# Fitting a nanobody to a Helicobacter repeat protein

A tyrosine on one of the target's helices sits at the heart of this site, with aromatic, aliphatic and charged side chains of the starting nanobody gathered around it. The target is a tetratricopeptide repeat protein from Helicobacter, possibly just one domain of it. All structures and binding effects here are computed from modelled interfaces, not measured.

Target: MLVVLKKRVWQVVLLLAMALGVCYANSQAEEYYKMAKSYDENKDYSKALQYYQKAAEMGSANAYTDLGLMYAKGEGVAKDYSKALQYYQKAAEMGSADAYNKLGLMYDMGEGVEQDYS

Starting nanobody: QVKLEESGGGLVQAGGSLRLSCAASERLSSSYRMAWFRQAPGAEREFVAVITLSDGKTYYADSVKGRFTISRDNAKVTVYLQMNNLKREDTAVYFCAVFNLPVIDKSGKLYTYWGQGTQVTVSS

Co-folded model of the target and the binder:
């Protein structure tokens, strides 16, 4: 009885540790995303790009969408619709509704729709 | 070439419901997604809802979550948009769209098909 109870306690501890790790990672992604948005709003596109990339690496779908937008507009980077579409697709695969909105606008306008990668 | 035909639009009172249908002229690859977009007068076309043909996953714009439901007929090439608790801001032309999941492949080609649109008008 005591040995079985200790085993179940360890199982609960391991599950809680995993849940806390997921919560911490999500919190970090949101922090990096908020920092990126702040730099973006202040037109510091170099830092915005850096923190969007960090947020995206931590699993922020919104960061992928906004990276795509930076490439679509050429903010801090040369305009590149091909890269914008790649970032929007990644965000869409992660379930971002805003990414689908951006994809729809690009499909509607035809820009970056038929590009040749030679 | 895929053709998309929307139907089910019309005039409805605020708080009411409508069901839109979008029929494709031929069966589509499971790599495609089917979506609804809408465009109000003087506005850009905006995303409403999408369904992935491979696994049936759905995503919604925040403005319609909890009120609209996208679904498909598994035996047919038809997608539906059930619109409940309609508001005046939902007034728009609604477009069905089909696009491939890989937005960019090695050839750099995208495939997008649009329907003609169906008018939805919500009166107070």
């Amino acid at each position: 009885m005591l040995v079985v109870l200790k085993k179940r306690v360890w199982q609960v501890v391991l599950l809680l540790a995993m849940a806390l790790g997921v919560c911490y990672a999500n919190s970090q992604a949101e922090e990096y995303y908020k920092m990126a948005k702040s730099y973006d709003e202040n037109k510091d596109y170099s830092k915005a790009l850096q923190y969007y990339q960090k947020a995206a690496e931590m699993g922020s779908a919104n960061a992928y969408t906004d990276l795509g937008l930076m490439y679509a507009k050429g903010e801090g980077v040369a305009k590149d619709y091909s890269k914008a579409l790649q970032y929007y697709q990644k965000a869409a695969e992660m379930g971002s509704a805003d990414a689908y909105n951006k994809l729809g606008l690009m499909y509607d306008m035809g820009e970056g729709v038929e590009q040749d990668y030679s | 070439q895929v053709k998309l035909e929307e139907s089910g639009g019309g005039l409805v009172q605020a708080g009411g419901s409508l069901r839109l249908s979008c029929a494709a002229s031929e069966r589509l690859s499971s790599s495609y997604r089917m979506a609804w977009f809408r465009q109000a007068p003087g506005a850009e076309r905006e995303f409403v809802a999408v369904i992935t043909l491979s696994d049936g996953k759905t995503y919604y714009a925040d403005s319609v979550k909890g009120r609209f439901t996208i679904s498909r007929d598994n035996a047919k090439v038809t997608v539906y948009l059930q619109m409940n608790n309609l508001k005046r801001e939902d007034t728009a032309v609604y477009f069905c769209a089909v696009f491939n999941l890989p937005v960019i492949d090695k050839s750099g080609k995208l495939y997008t098909y649009w329907g003609q649109g169906t008018q939805v008008t919500v009166s107070s």

Numbering runs sequentially along each chain, without an antibody scheme. The central tyrosine is target Tyr100, which binder Arg33 hydrogen-bonds and binder Phe47, Val50 and Phe99 rest against. Nearby, binder Arg45 forms a salt bridge with target Asp108, while the CDR3 loop covers target Leu85, Tyr107 and Val113. Each trial modifies the binder and is compared with the best design so far.

## 1. Position 50

Serine in place of Val50, in CDR2, is predicted to weaken binding. Valine lies against target Tyr100, whereas the variant has no reliable docking. A small polar side chain probably covers the ring poorly.

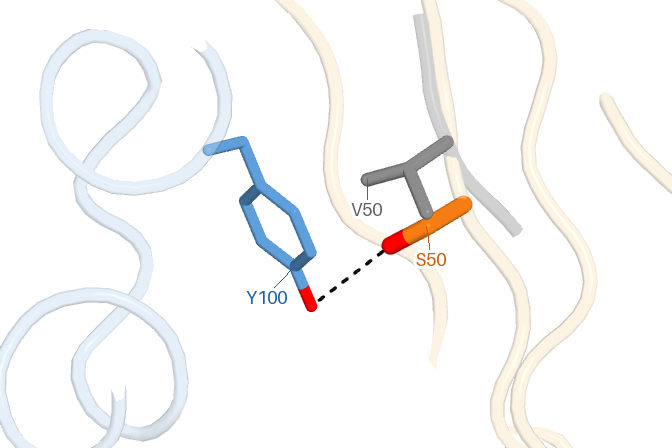
Serine in place of Val50 near Tyr100, with the old side chain gray, the new one orange and target residues blue. Only one of the repeated predictions is pictured each time, with dashes for its possible hydrogen bonds; the discussion ignores those that don't recur across predictions.

## 2. Position 59

Serine in place of Tyr59, in CDR2, leaves predicted affinity about level. The tyrosine rests on target Gly95, in a loop, and serine hydrogen-bonds to that glycine's backbone instead. One contact seems to offset the other, and tyrosine stays.

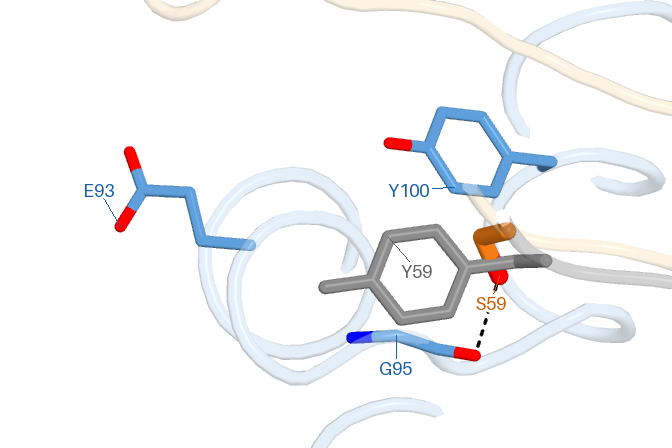
Serine in place of Tyr59, with target Glu93, Gly95 and Tyr100.

## 3. Position 110

With isoleucine in place of Leu110, in CDR3, expected binding hardly changes. The isomer still meets target Leu85 and Tyr107 but loses Val113. This hydrophobic patch appears to accept either shape; leucine is kept.

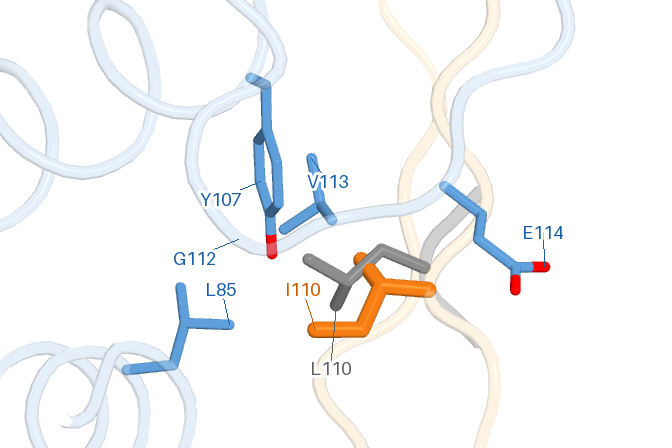
Isoleucine in place of Leu110, with target Leu85, Tyr107 and Val113.

## 4. Positions 103 and 112

Glycine in place of Val103 and arginine in place of Thr112, both in CDR3, give a poorer predicted binder with an uncertain pose. Valine has no lasting target contact, while threonine sits against target Tyr107. Glycine may loosen the loop, or arginine may crowd the ring.

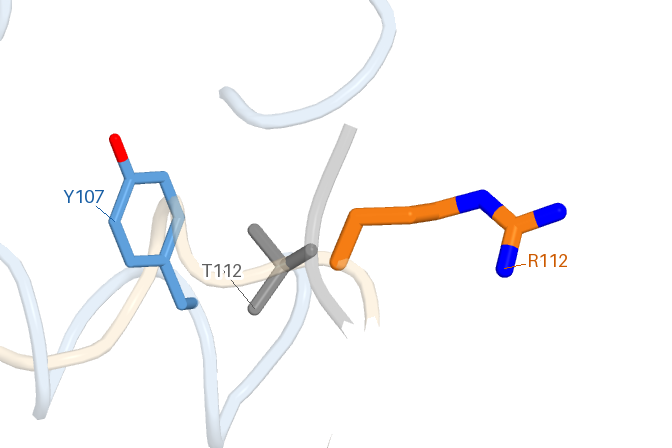
Arginine in place of Thr112 by target Tyr107, overlaid on the earlier pose.

## 5. Position 106

Arginine in place of Lys106, in CDR3, makes little difference to predicted binding. Lysine only grazes target Tyr117, and arginine preserves its charge. The variant's placement is doubtful, however, and it is not adopted.

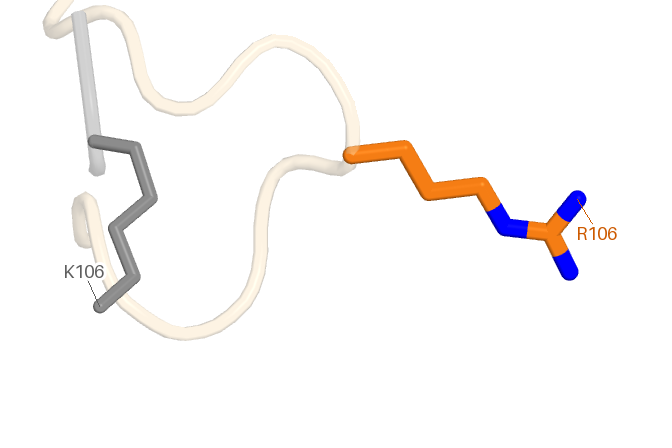
Arginine in place of Lys106, overlaid on the earlier pose, with no target residue close enough to draw.

## 6. Positions 99 and 107

Predicted affinity falls with lysine in place of Phe99 and threonine in place of Ser107, both in CDR3. Phenylalanine spans target Tyr100 and Tyr107; serine just brushes target Asp116. A charge between those rings could be costly, but with paired replacements and no dependable pose, the cause stays open.

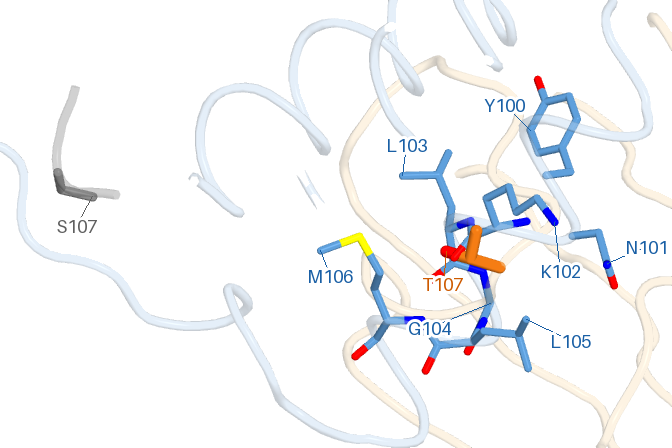
Threonine in place of Ser107, overlaid on the earlier pose, with target Tyr100 through Met106.

## 7. Position 106

Tyrosine in place of Lys106 is expected to make a weaker binder, and the model cannot place it convincingly. Lysine's faint contact with target Tyr117 does not explain this. Since arginine is tolerated, charge or flexibility may matter.

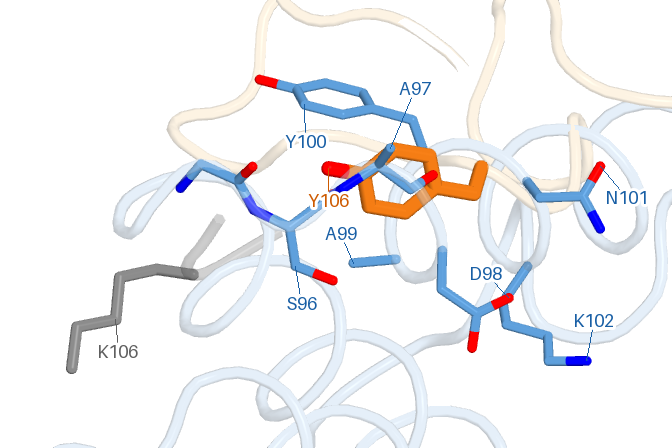
Tyrosine in place of Lys106, overlaid on the earlier pose, with target Gly95 through Lys102.

## 8. Positions 101 and 103

With tyrosine in place of Leu101 and methionine in place of Val103, both in CDR3, the nanobody is less likely to bind, by the model. The original pair offers only leucine's light touch on target Gln89. The larger pair yields no trustworthy pose, and neither residue can be singled out.

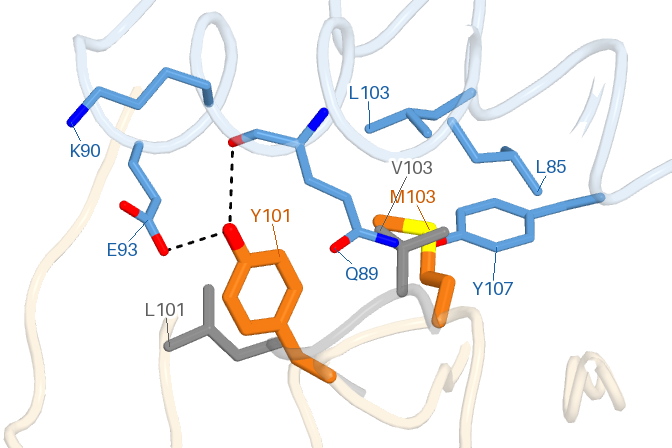
Tyrosine in place of Leu101 and methionine in place of Val103, with target Leu85, Gln89, Glu93 and Leu103.

## 9. Positions 50 and 59

Leucine in place of Val50 and phenylalanine in place of Tyr59 are together predicted to weaken binding. The originals lie on target Tyr100 and Gly95 respectively, and the variant's docking is unresolved. Leucine may be too long, or the lost hydroxyl may matter. The starting nanobody remains the best design so far.

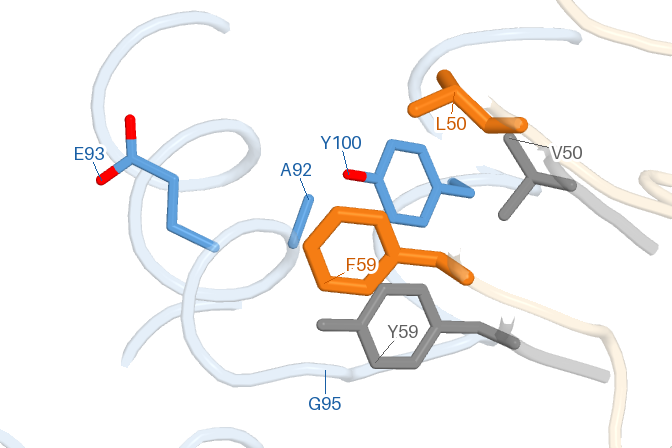
Leucine in place of Val50 and phenylalanine in place of Tyr59, with target Gly95 and Tyr100.

## 10. Positions 101 and 109

Phenylalanine in place of Leu101 and arginine in place of Lys109, both in CDR3, make a far better predicted binder. Where leucine skims target Gln89, the ring settles against target Gln89, Ala92, Tyr100 and Leu103. Arginine has no steady partner, and lysine scarcely reaches target Gln115. Binder Arg33 also trades its hydrogen bond to target Tyr100 for a salt bridge with Glu93.

Filling the space between the helices is a plausible explanation, though the replacements are not tested separately. Both are carried forward.

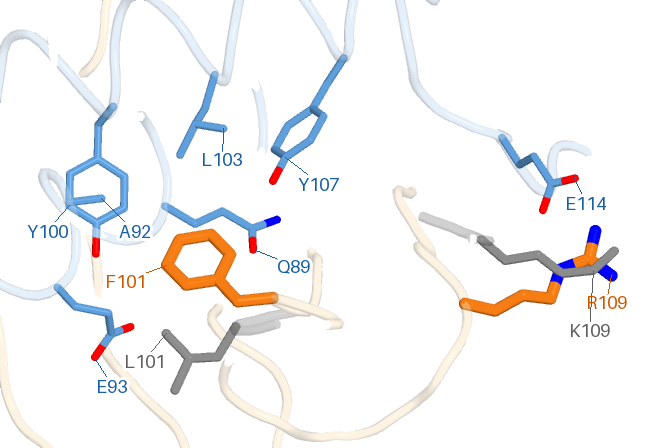
Phenylalanine in place of Leu101 and arginine in place of Lys109, with target Gln89, Ala92, Tyr100 and Leu103.

## 11. Position 59

Predicted affinity rises with isoleucine in place of Tyr59. It keeps the contact with target Gly95 and adds Ala97, suggesting that a compact hydrophobic side chain suits these small residues. Binder Arg33 returns from target Glu93 to Tyr100, which binder Phe37 now meets too. This becomes the best design so far.

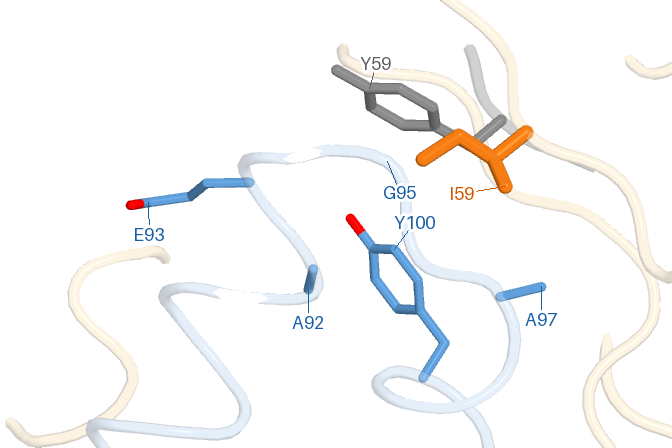
Isoleucine in place of Tyr59, with target Gly95, Ala97 and Tyr100.

## 12. Position 103

Leucine in place of Val103 is predicted to strengthen binding. By now valine lies against target Gln89 and hydrogen-bonds to it through the backbone. Leucine preserves both interactions and reaches the target's own Leu103, probably burying more hydrophobic surface.

Binder Arg33 gains a hydrogen bond to the backbone of target Ala92, and binder Gln39 one to target Asp108, although binder Phe99 and Phe101 shed some packing. Leucine is retained.

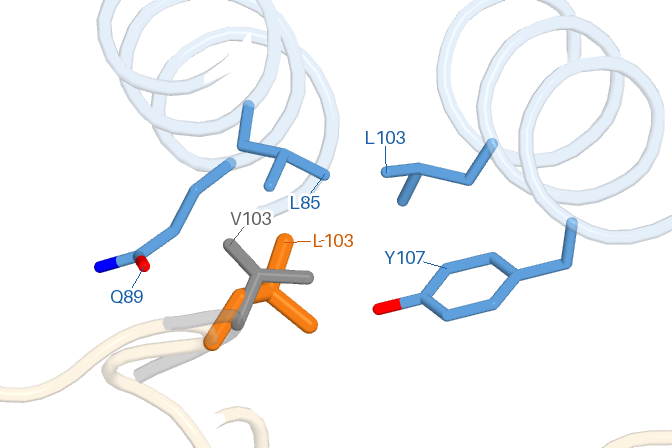
Leucine in place of Val103, with target Leu85, Gln89, Leu103 and Tyr107.

## 13. Positions 99 and 110

Histidine in place of Phe99 and valine in place of Leu110 give a far poorer predicted binder, with no credible pose. The originals contact target Tyr100 and Val113 respectively. A more polar ring and a shorter side chain could each erode hydrophobic packing.

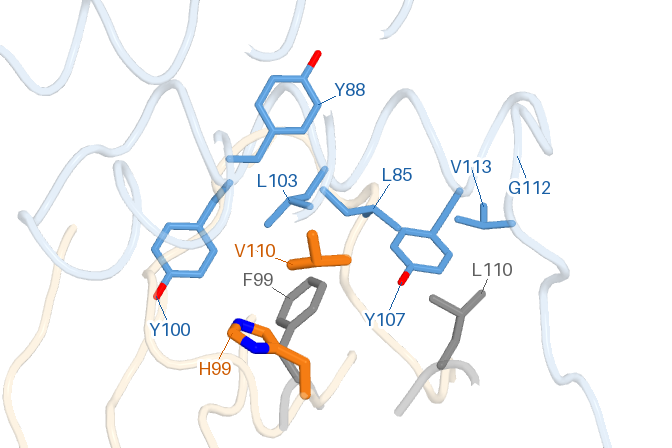
Histidine in place of Phe99 and valine in place of Leu110, overlaid on the earlier pose, with target Tyr100, Tyr107 and Val113.

## 14. Position 110

Isoleucine in place of Leu110 again leaves predicted binding essentially unchanged. Contact moves from target Val113 to Leu85, and binder Arg45 loses its salt bridge with target Asp108. Leucine stays.

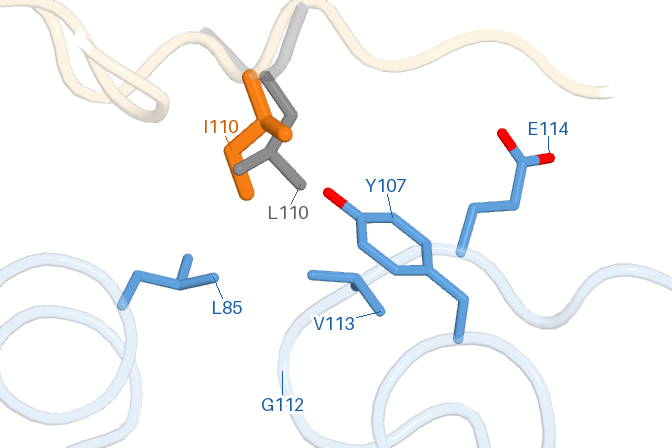
Isoleucine in place of Leu110, with target Leu85, Tyr107 and Val113.

## 15. Position 112

Serine in place of Thr112 is expected to bind about equally well. Threonine now both packs against and hydrogen-bonds to target Tyr107, which serine hardly reaches. New contacts may compensate: binder Ile104 meets target Leu85 and Gln86, and binder Leu110 forms a backbone hydrogen bond with target Gly112. Threonine is kept.

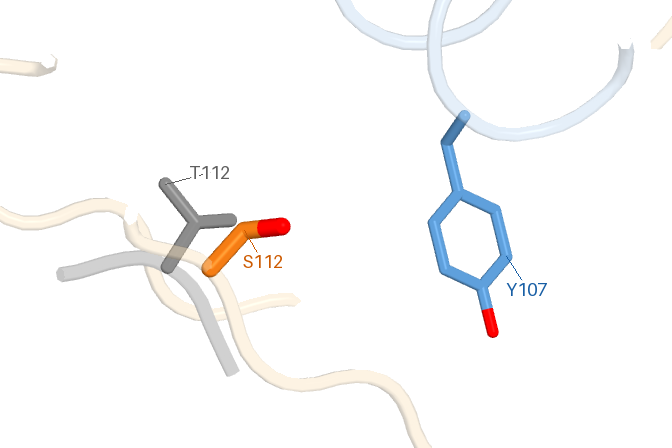
Serine in place of Thr112, beside target Tyr107.

## 16. Positions 101 and 112

Predicted affinity falls sharply with isoleucine in place of Phe101 and serine in place of Thr112. Phenylalanine covers target Gln89, Ala92 and Glu93, whereas isoleucine meets Gln89 and Tyr100. Serine touches target Tyr107 without threonine's hydrogen bond, and the pose shifts.

Because serine alone is neutral, the loss points to position 101, where a broad, flat ring seems to fit better than a branched chain.

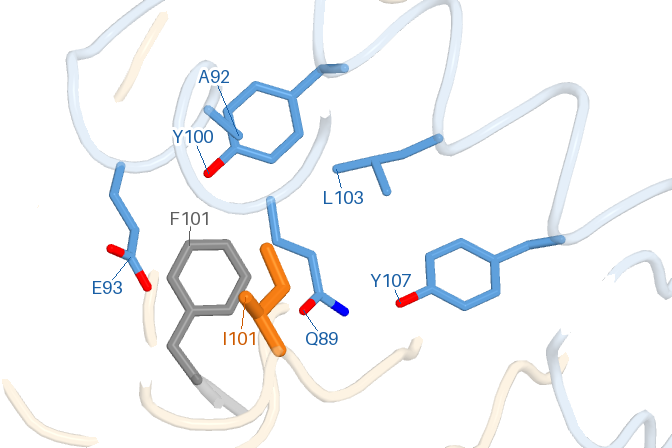
Isoleucine in place of Phe101, with target Gln89, Ala92, Glu93 and Tyr100.

## 17. Position 107

Proline in place of Ser107 is predicted to weaken binding greatly. Neither residue holds a steady target contact, yet the nanobody moves, separating binder Arg33 from target Ala92 and Glu93, and binder Gln39 from target Asp108. Proline's constrained backbone probably reshapes CDR3.

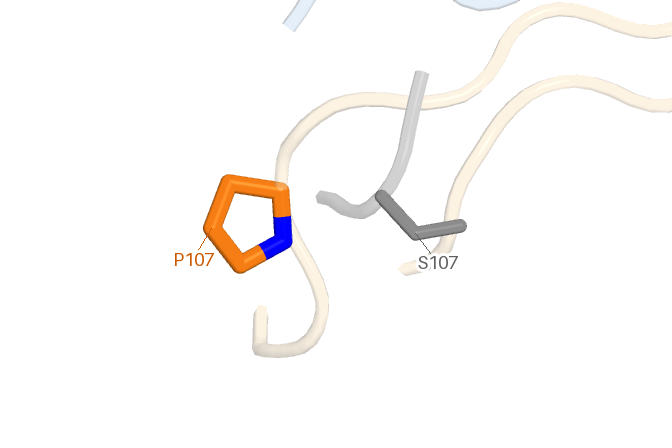
Proline in place of Ser107, with the old binder overlaid on the new pose and no target residue close enough to draw.

## The resulting design

The best design overall comes from trial 12 and carries Ile59, Phe101, Leu103 and Arg109. It is a far better predicted binder than the start, with a confidently modelled interface.

Final nanobody: QVKLEESGGGLVQAGGSLRLSCAASERLSSSYRMAWFRQAPGAEREFVAVITLSDGKTIYADSVKGRFTISRDNAKVTVYLQMNNLKREDTAVYFCAVFNFPLIDKSGRLYTYWGQGTQVTVSS

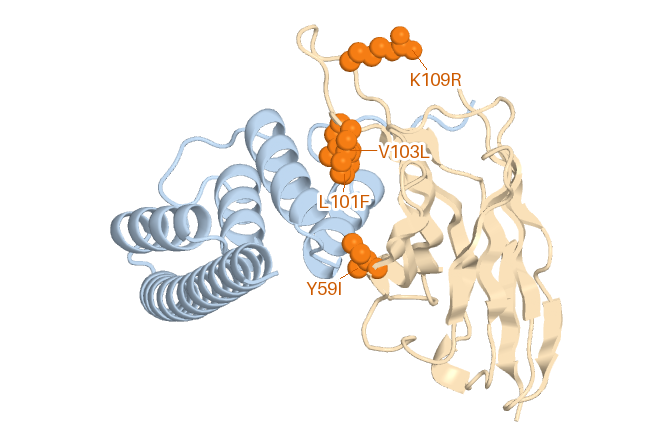
The final complex, with the target pale blue, the binder pale orange and the changed side chains as orange spheres.

## What this target wants

The predictions favor enclosing target Tyr100 with hydrophobic side chains, here binder Phe37, Phe47, Val50 and Phe99, plus a hydrogen bond from Arg33. They also favor phenylalanine at binder 101 over target Gln89, Ala92 and Glu93, leucine at 103 reaching target Leu103, and isoleucine at 59 against target Gly95 and Ala97. Binder Gln39 and Arg45 supply polar partners for target Asp108. Binder 110 accepts leucine or isoleucine, and 112 accepts threonine or serine; Arg109 has no demonstrated role of its own.

The modelling argues against serine at binder 50, tyrosine at 106, proline at 107 and isoleucine at 101. Polar replacements at 99 also look risky, though they appear only in pairs. Even CDR3 positions that scarcely meet the target deserve care, since they may hold the contacting residues in place.